# Design review of a nanobody against ribosomal RNA large subunit methyltransferase H

Target, from Peptoniphilaceae: MLKIRVIALGKLKSRELTALSDEYVKRIRPYIPIEIVELKDERAPESLSEKEKEQVLEKEADRILENIQPGDLCIPLVIEGKTMDSVRFSETLYDMMERAQGKVVFVIGSSMGMSERVKARGDMRLSFSPMTMPHTLMRPVLLEQIYRASRIHSGHTYHK

Starting nanobody, numbered sequentially along the chain: QVQLQESGGGLVQPGGSLRLSCAASGLTGSIKFMGWFRQAPGKEREFVAMIFWSGGSTDYADSVKGRFTISRDNGKNTVYLQMDSLKPEDTAVYYCAAEVRVEEGPDKSRTEFSWGQGTQVTVSS

Predicted complex (target, then binder):
């Protein structure tokens, strides 16, 4: 039974980022059933009015939310979210997987950000750092942290 | 649904060799990687070896490096595991695994991961 879904907007355009993401998905597979769902980001000109930006974010929100079921626990990755160390993240992730009627769903937004509707669906907001990162770099970073959480949960020496 | 058919398992003495193969059929997308995991009685399933379909790079668990070799035949969607210098601790059920990218229309893709049914490898005097 699927336990984790990672919803990511846009394709990874780098072969290096793709390979890194695939490496950590491979490492997670023995411990956690996981699925990556890639959604097409909305094409946007460089110059958009605030109304046009809101329309893009709302279209992206519709696609994101249709991939989250009522029984799922949702974790948007946003700068204003909670920070935590890897031990606490492991405990939190495994508690959430146990409590969820469905799965735990991570959401990585587009370069435009994330709508308030998606953030409001979140059961917990997560931040890796107050530093801004490209959304495409966040995917392999998230996957590494999920893998690390599985090793911490199992008592493996990977995490030091 | 991707279906994985393993073959080549059996009983072998310590120091012996076996060659496993696994053919993928019913592909719904493109293979990202294929590989092998194993599970000994009373233990969790663990990684053994894998090969990325793009570029053909390989990875091995430390416990099998230098003894096991993974290879592929892209034309047959088949992966092979050559197992040399087998030890009693290599005794396990060996599972083929595949990760496939599935396109669900122009706006969505997802990963699909499949396990084979497993083939028994027993290393015993």
């Amino acid at each position: 039974m699927l336990k984790i879904r990672v919803i990511a907007l846009g394709k990874l355009k780098s072969r290096e980022l793709t390979a890194l993401s695939d490496e950590y998905v491979k490492r997670i597979r023995p411990y956690i059933p996981i699925e990556i769902v890639e959604l097409k980001d909305e094409r946007a000109p460089e110059s958009l009015s605030e109304k046009e930006k809101e329309q893009v974010l709302e279209k992206e929100a519709d696609r994101i939310l249709e991939n989250i079921q009522p029984g799922d626990l949702c974790i948007p990755l946003v700068i204003e979210g909670k920070t935590m160390d890897s031990v606490r993240f492991s405990e939190t992730l495994y508690d959430m997987m146990e409590r969820a009627q469905g799965k735990v769903v991570f959401v990585i937004g587009s370069s435009m950000g994330m709508s308030e509707r998606v953030k409001a669906r979140g059961d917990m907001r997560l931040s890796f750092s107050p530093m801004t990162m490209p959304h495409t770099l966040m995917r392999p970073v998230l996957l590494e942290q999920i893998y690390r959480a599985s090793r911490i949960h199992s008592g493996h020496t990977y995490h030091k | 649904q991707v279906q994985l058919q393993e073959s080549g398992g059996g009983l072998v003495q310590p120091g012996g060799s076996l060659r496993l193969s696994c053919a993928a059929s019913g592909l719904t997308g493109s293979i990202k990687f294929m590989g092998w995991f194993r599970q000994a009685p009373g233990k969790e399933r663990e990684f053994v070896a894998m090969i990325f379909w793009s570029g053909g790079s390989t990875d091995y668990a430390d416990s099998v490096k230098g003894r096991f070799t993974i290879s592929r035949d892209n034309g047959k969607n088949t992966v092979y595991l050559q197992m040399d210098s087998l030890k009693p601790e290599d005794t396990a059920v060996y599972y083929c695994a595949a990760e496939v990218r599935v396109e669900e229309g122009p706006d969505k893709s997802r990963t699909e991961f499949s396990w084979g049914q497993g083939t028994q490898v027993t290393v015993s005097s």

All structures and outcomes here were computed from predicted interfaces, not measured.

Candidate 1 combined Asp59Tyr and Ser109Met. The binder's CDR2 Asp59 formed a salt bridge with target Lys26 near Glu23, and CDR3 Ser109 shared a backbone hydrogen bond with target Glu38. Our calculations indicated that the pair strongly disfavored complex formation. No reliable binding mode emerged; lost charge pairing or added bulk could have been responsible.

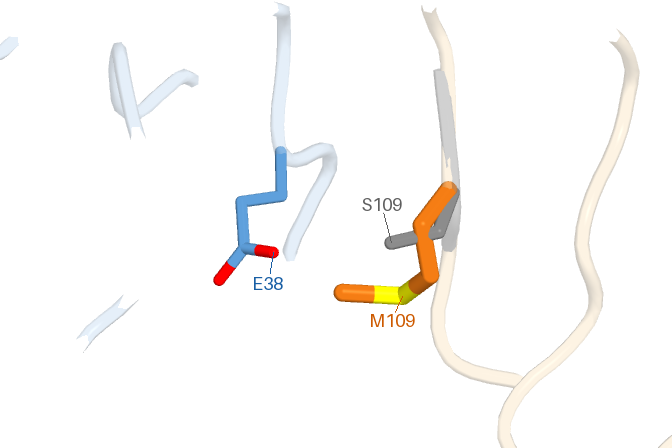
Ser109Met beside Glu38, with the old side chain gray, the new one orange and target residues blue. These views use one predicted model apiece and draw its polar contacts as dashes; the text follows the consensus of the predictions, so the two can differ.

Candidate 2 carried Asp107Glu in CDR3. Asp107 lay against target Lys40, hydrogen-bonded to its backbone and formed a salt bridge with Arg63. The variant showed improved predicted binding and became the parent sequence. Glutamate kept the same contacts, so its extra methylene may simply have let it reach Arg63 more comfortably.

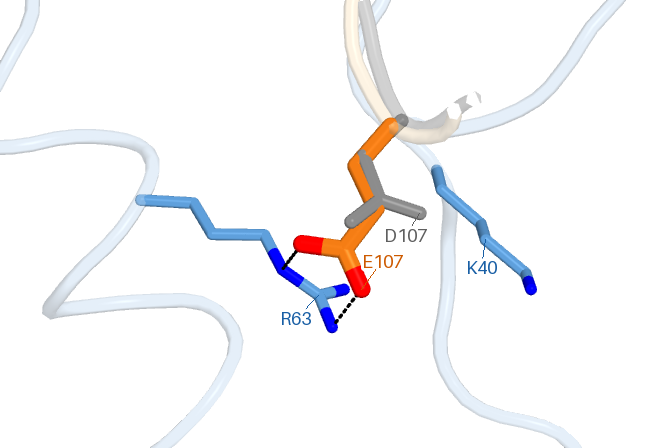
Asp107Glu with target Lys40 and Arg63.

Candidate 3 introduced Thr111Gln in CDR3, where threonine made two hydrogen bonds to the backbone of target Ile36. In terms of binding, this presumably made the nanobody inferior to the parent sequence. Glutamine rested on Ile36 but kept only the backbone-to-backbone bond, while binder Arg101 came near the like-charged target Lys11. Threonine's short, branched side chain probably suited this strand pairing better.

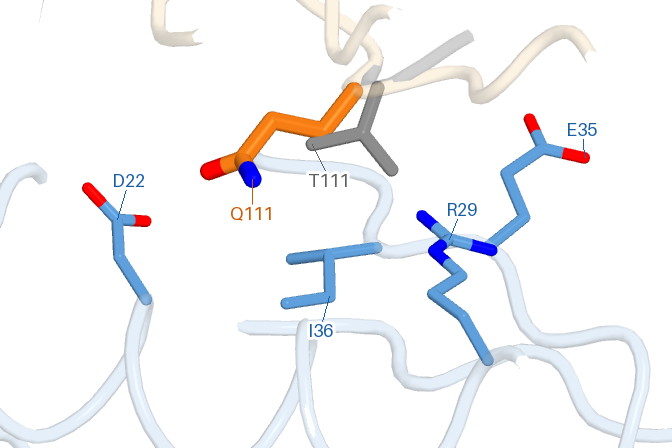
Thr111Gln with target Asp22, Arg29, Glu35 and Ile36.

Candidate 4 tested Phe52Lys in CDR2, replacing a ring that rested on Asp22 in a target helix. Calculations indicated that the substitution favored complex formation, and it was carried forward. Lysine made no persistent target contact, leaving the gain unexplained, although a positive charge may suit the neighborhood of acidic Asp22 and Glu23.

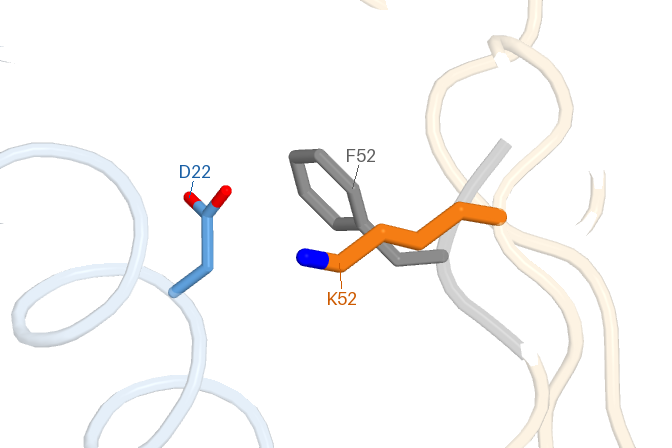
Phe52Lys beside target Asp22.

Candidate 5 paired Asp59Leu with Phe113Arg. Asp59 bridged to target Lys26, and CDR3 Phe113 lay against target Arg29. The variant showed greatly reduced predicted binding. It could not be placed confidently on the target. Losing the salt bridge and setting one arginine beside another were both plausible causes.

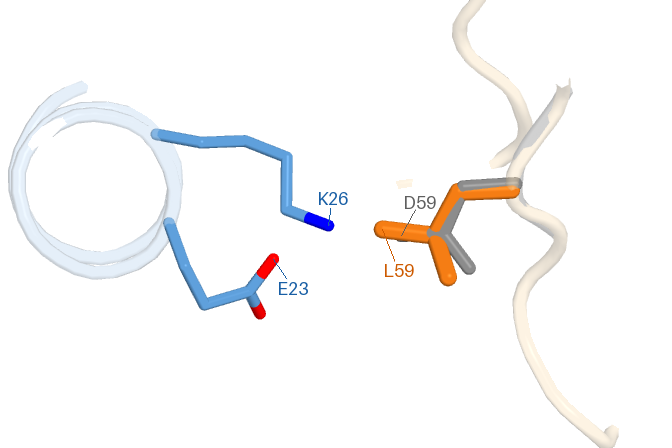
Asp59Leu, overlaid on the earlier design's pose, with target Glu23 and Lys26.

Candidate 6 combined Lys108Tyr and Arg110Tyr in CDR3. Lys108 touched target Val37 and Leu39 and hydrogen-bonded to Asn67; Arg110 lay across Val37 and Glu35, forming a salt bridge with the latter. The pair presumably made the nanobody a far poorer binder than the parent sequence. No dependable complex was modelled. Rigid rings may have been poor replacements for flexible chains that both covered the strand and reached polar partners.

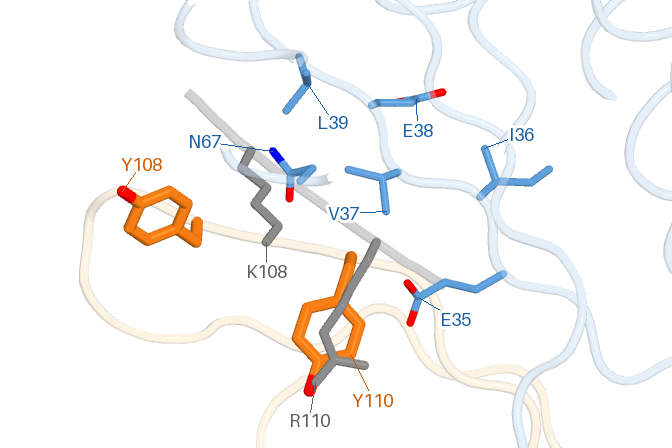
Lys108Tyr and Arg110Tyr, overlaid on the earlier design's pose, with target Glu35 through Leu39 and Asn67.

Candidate 7 carried Ser109His alone, at the residue whose backbone paired with target Glu38. Our calculations indicated that it disfavored complex formation. The backbone bond survived and no contact was added, so the contacts did not explain the loss; the larger ring may have been awkward to accommodate.

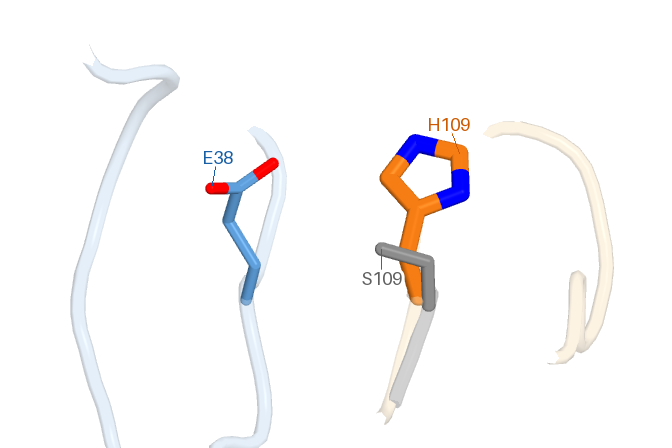
Ser109His beside target Glu38.

Candidate 8 changed the same serine opposite target Glu38 with Ser109Leu. This variant showed much weaker predicted binding. Leucine kept the backbone bond and pressed against Glu38, while binder Arg101 lost its salt bridge to that residue. Together with the histidine result, this suggested that a small side chain at 109 left room for the surrounding interactions.

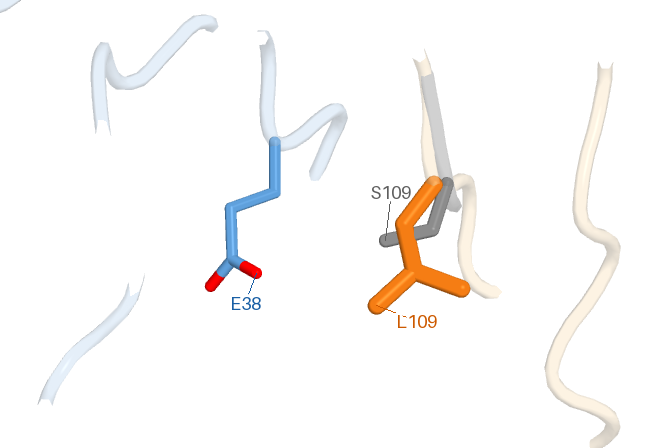
Ser109Leu beside target Glu38.

Candidate 9 combined Arg101His and Thr111Phe. CDR3 Arg101 formed the salt bridge with target Glu38, and Thr111 bonded twice to the Ile36 backbone. As a binder, it was presumably inferior to the parent sequence. Histidine had no lasting target contact, and phenylalanine touched Ile36 and Glu38 but kept only the backbone-to-backbone bond. The added packing apparently did not repay the lost polar interactions.

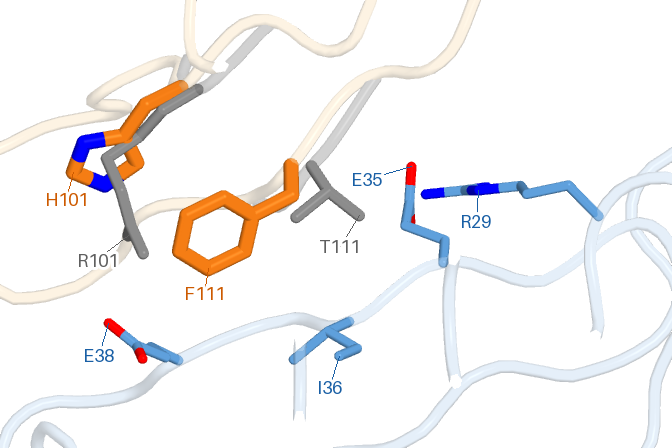
Thr111Phe and Arg101His with target Arg29, Glu35, Ile36 and Glu38.

Candidate 10 introduced Phe113Ala, removing the ring that lay on target Arg29. Calculations indicated that this disfavored complex formation. Alanine still touched Arg29, but probably covered less of it and could not offer the cation–π attraction available to an aromatic ring.

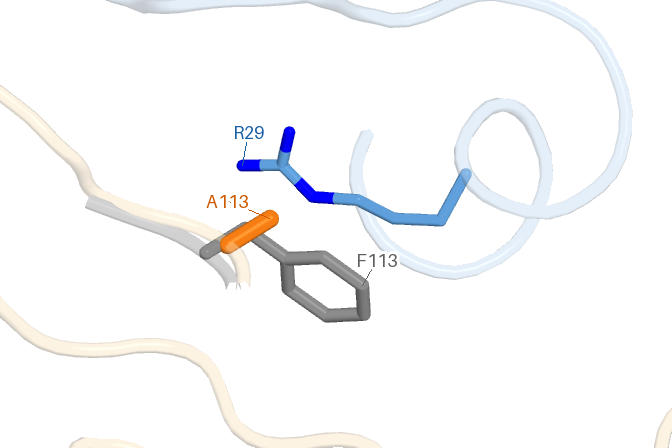
Phe113Ala beside target Arg29.

Candidate 11 tested Phe33Leu in CDR1, where phenylalanine sat against target Asp22. The variant showed sharply reduced predicted binding. Leucine held no stable contact with the target, suggesting that the ring's reach and flat surface were needed to meet the helix.

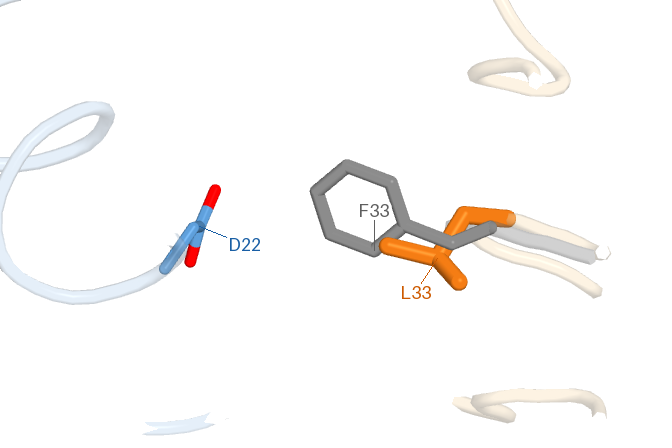
Phe33Leu beside target Asp22.

Candidate 12 combined Glu99Leu and Glu112Thr in CDR3. Glu99 formed a salt bridge with target Arg29 but sat near the like-charged Asp22; Glu112 had no regular target partner. The pair presumably made the binder superior to the parent sequence, and both substitutions were kept. Leu99 settled against target Val25, and Thr112 hydrogen-bonded to Glu35. Binder Lys32 gained packing against Asp22, and Phe33 against Glu23 and Lys26, while framework Glu44 lost target Tyr31 and Phe47 lost Lys26. Removing two negative charges near acidic target residues may have allowed a closer fit, but neither substitution was tested alone.

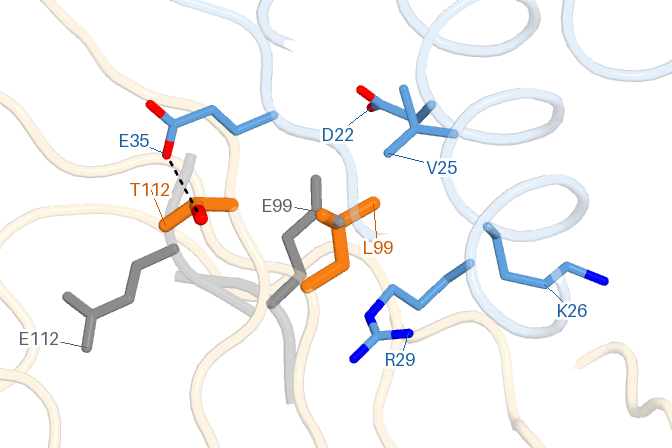
Glu99Leu and Glu112Thr with target Asp22, Val25, Lys26, Arg29 and Glu35.

Candidate 13 paired Lys108Ala with Arg110Tyr. Lys108 contacted target Val37, Leu39 and Asn67, while Arg110 covered Val37 and bridged to Glu35, despite lying near target Arg5. Our calculations indicated that the pair strongly disfavored complex formation. The model gave no trustworthy placement. Since candidate 6 behaved alike, bulk at 108 was unlikely to be the whole explanation; both variants gave up the two basic side chains.

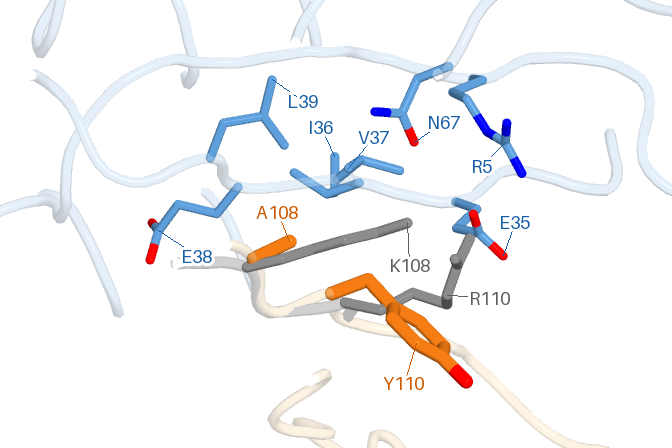
Arg110Tyr and Lys108Ala with target Arg5, Glu35 through Leu39 and Asn67.

Candidate 14 combined Glu107Tyr and Phe113Asp. Glu107 contacted target Lys40 and bridged to Arg63, and Phe113 rested on Arg29. The variant showed far weaker predicted binding. Tyrosine kept the Lys40 contacts and touched Arg63 without a salt bridge. Asp113 formed a salt bridge with Arg29, which Leu99 now also touched, but binder Phe33, Phe37 and Trp115 lost contact with Glu23, Pro30 and Arg29, respectively. The new ion pair apparently could not offset these losses.

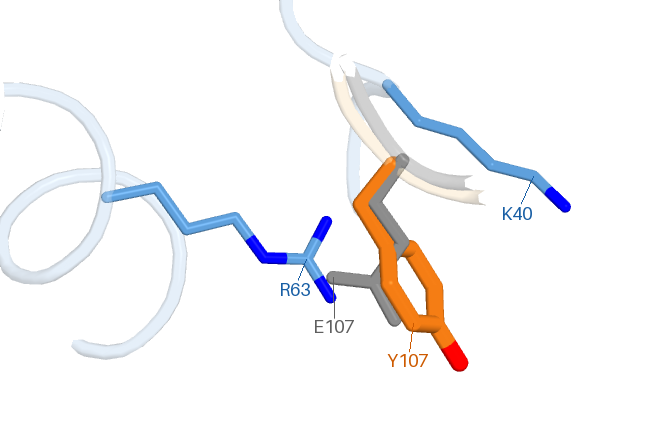
Glu107Tyr with target Lys40 and Arg63.

Candidate 15 combined the reversion Leu99Glu with Arg110Tyr. Leu99 lay on target Val25, and Arg110 contacted Val37 and bridged to Glu35. The result was presumably a much poorer binder than the parent sequence. Glu99 regained the Arg29 salt bridge and Phe47 returned to Lys26, but the packing that Lys32 and Phe33 had gained in candidate 12 disappeared. Tyr110 touched Glu35 and Val37 without pairing charges. Either substitution could have contributed.

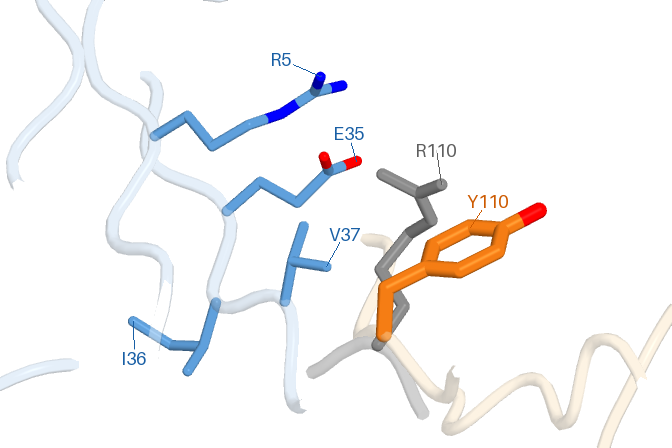
Arg110Tyr with target Arg5, Glu35, Ile36 and Val37.

Candidate 16 paired Leu99Ser with Thr111Asp. Leu99 touched target Val25, while Thr111 lay against Ile36 and bonded to its backbone. Calculations indicated that the pair strongly disfavored complex formation. Serine made no consistent contact, and aspartate kept the backbone bond but lost the packing and brought negative charge near target Asp22. Binder Glu44 and Phe47 regained their earlier contacts, while Lys32 and Phe33 again lost their added packing, hinting that Leu99 supported that arrangement.

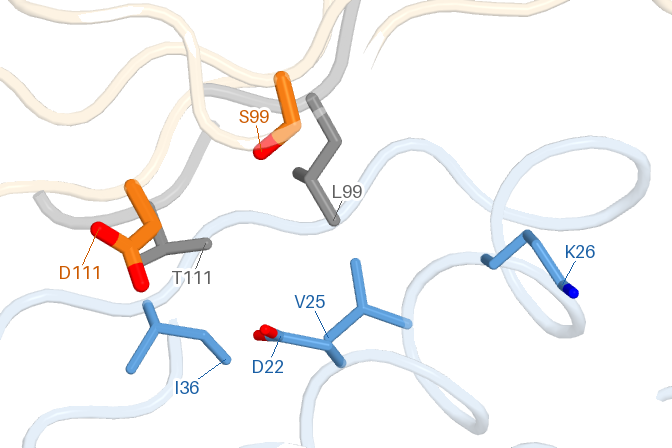
Thr111Asp and Leu99Ser with target Asp22, Val25, Lys26 and Ile36.

The best design overall was candidate 12, carrying Phe52Lys, Glu99Leu, Asp107Glu and Glu112Thr. Its interface was modelled with confidence, and its predicted binding was far better than that of the starting nanobody.

Final sequence: QVQLQESGGGLVQPGGSLRLSCAASGLTGSIKFMGWFRQAPGKEREFVAMIKWSGGSTDYADSVKGRFTISRDNGKNTVYLQMDSLKPEDTAVYYCAALVRVEEGPEKSRTTFSWGQGTQVTVSS

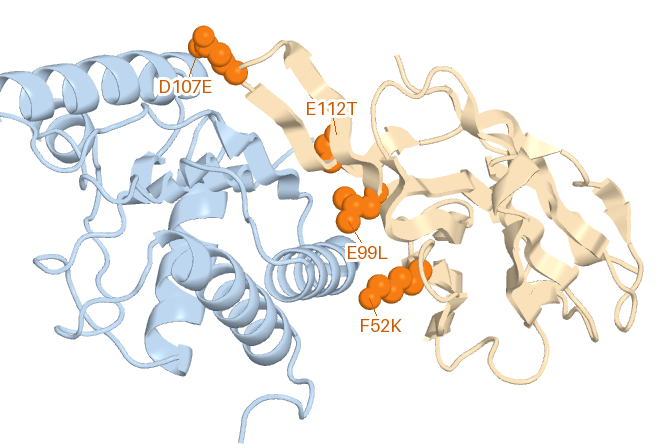
The final complex, with the target pale blue, the binder pale orange and side chains that differ from the start as orange spheres.

For this target, the predictions favored a CDR3 whose backbone at 107, 109 and 111 paired with target Lys40, Glu38 and Ile36. Along that stretch, they preferred glutamate at 107 for Arg63, small serine at 109 and threonine at 111. They also supported keeping Arg101 for Glu38, Lys108 for Asn67 and Arg110 for Glu35, although these were only changed in pairs.

Against the target helix, the predictions favored aromatic rings at binder positions 33 and 113, and lysine over phenylalanine at 52. Hydrophobic Leu99 facing Val25 was favored jointly with neutral, polar Thr112 facing Glu35, and paired substitutions supported retaining Asp59 for Lys26. The changes to avoid, on this computed evidence, were enlarging 109, replacing Thr111, removing either ring, and trading the salt bridges at 59, 101, 107 or 110 for uncharged side chains.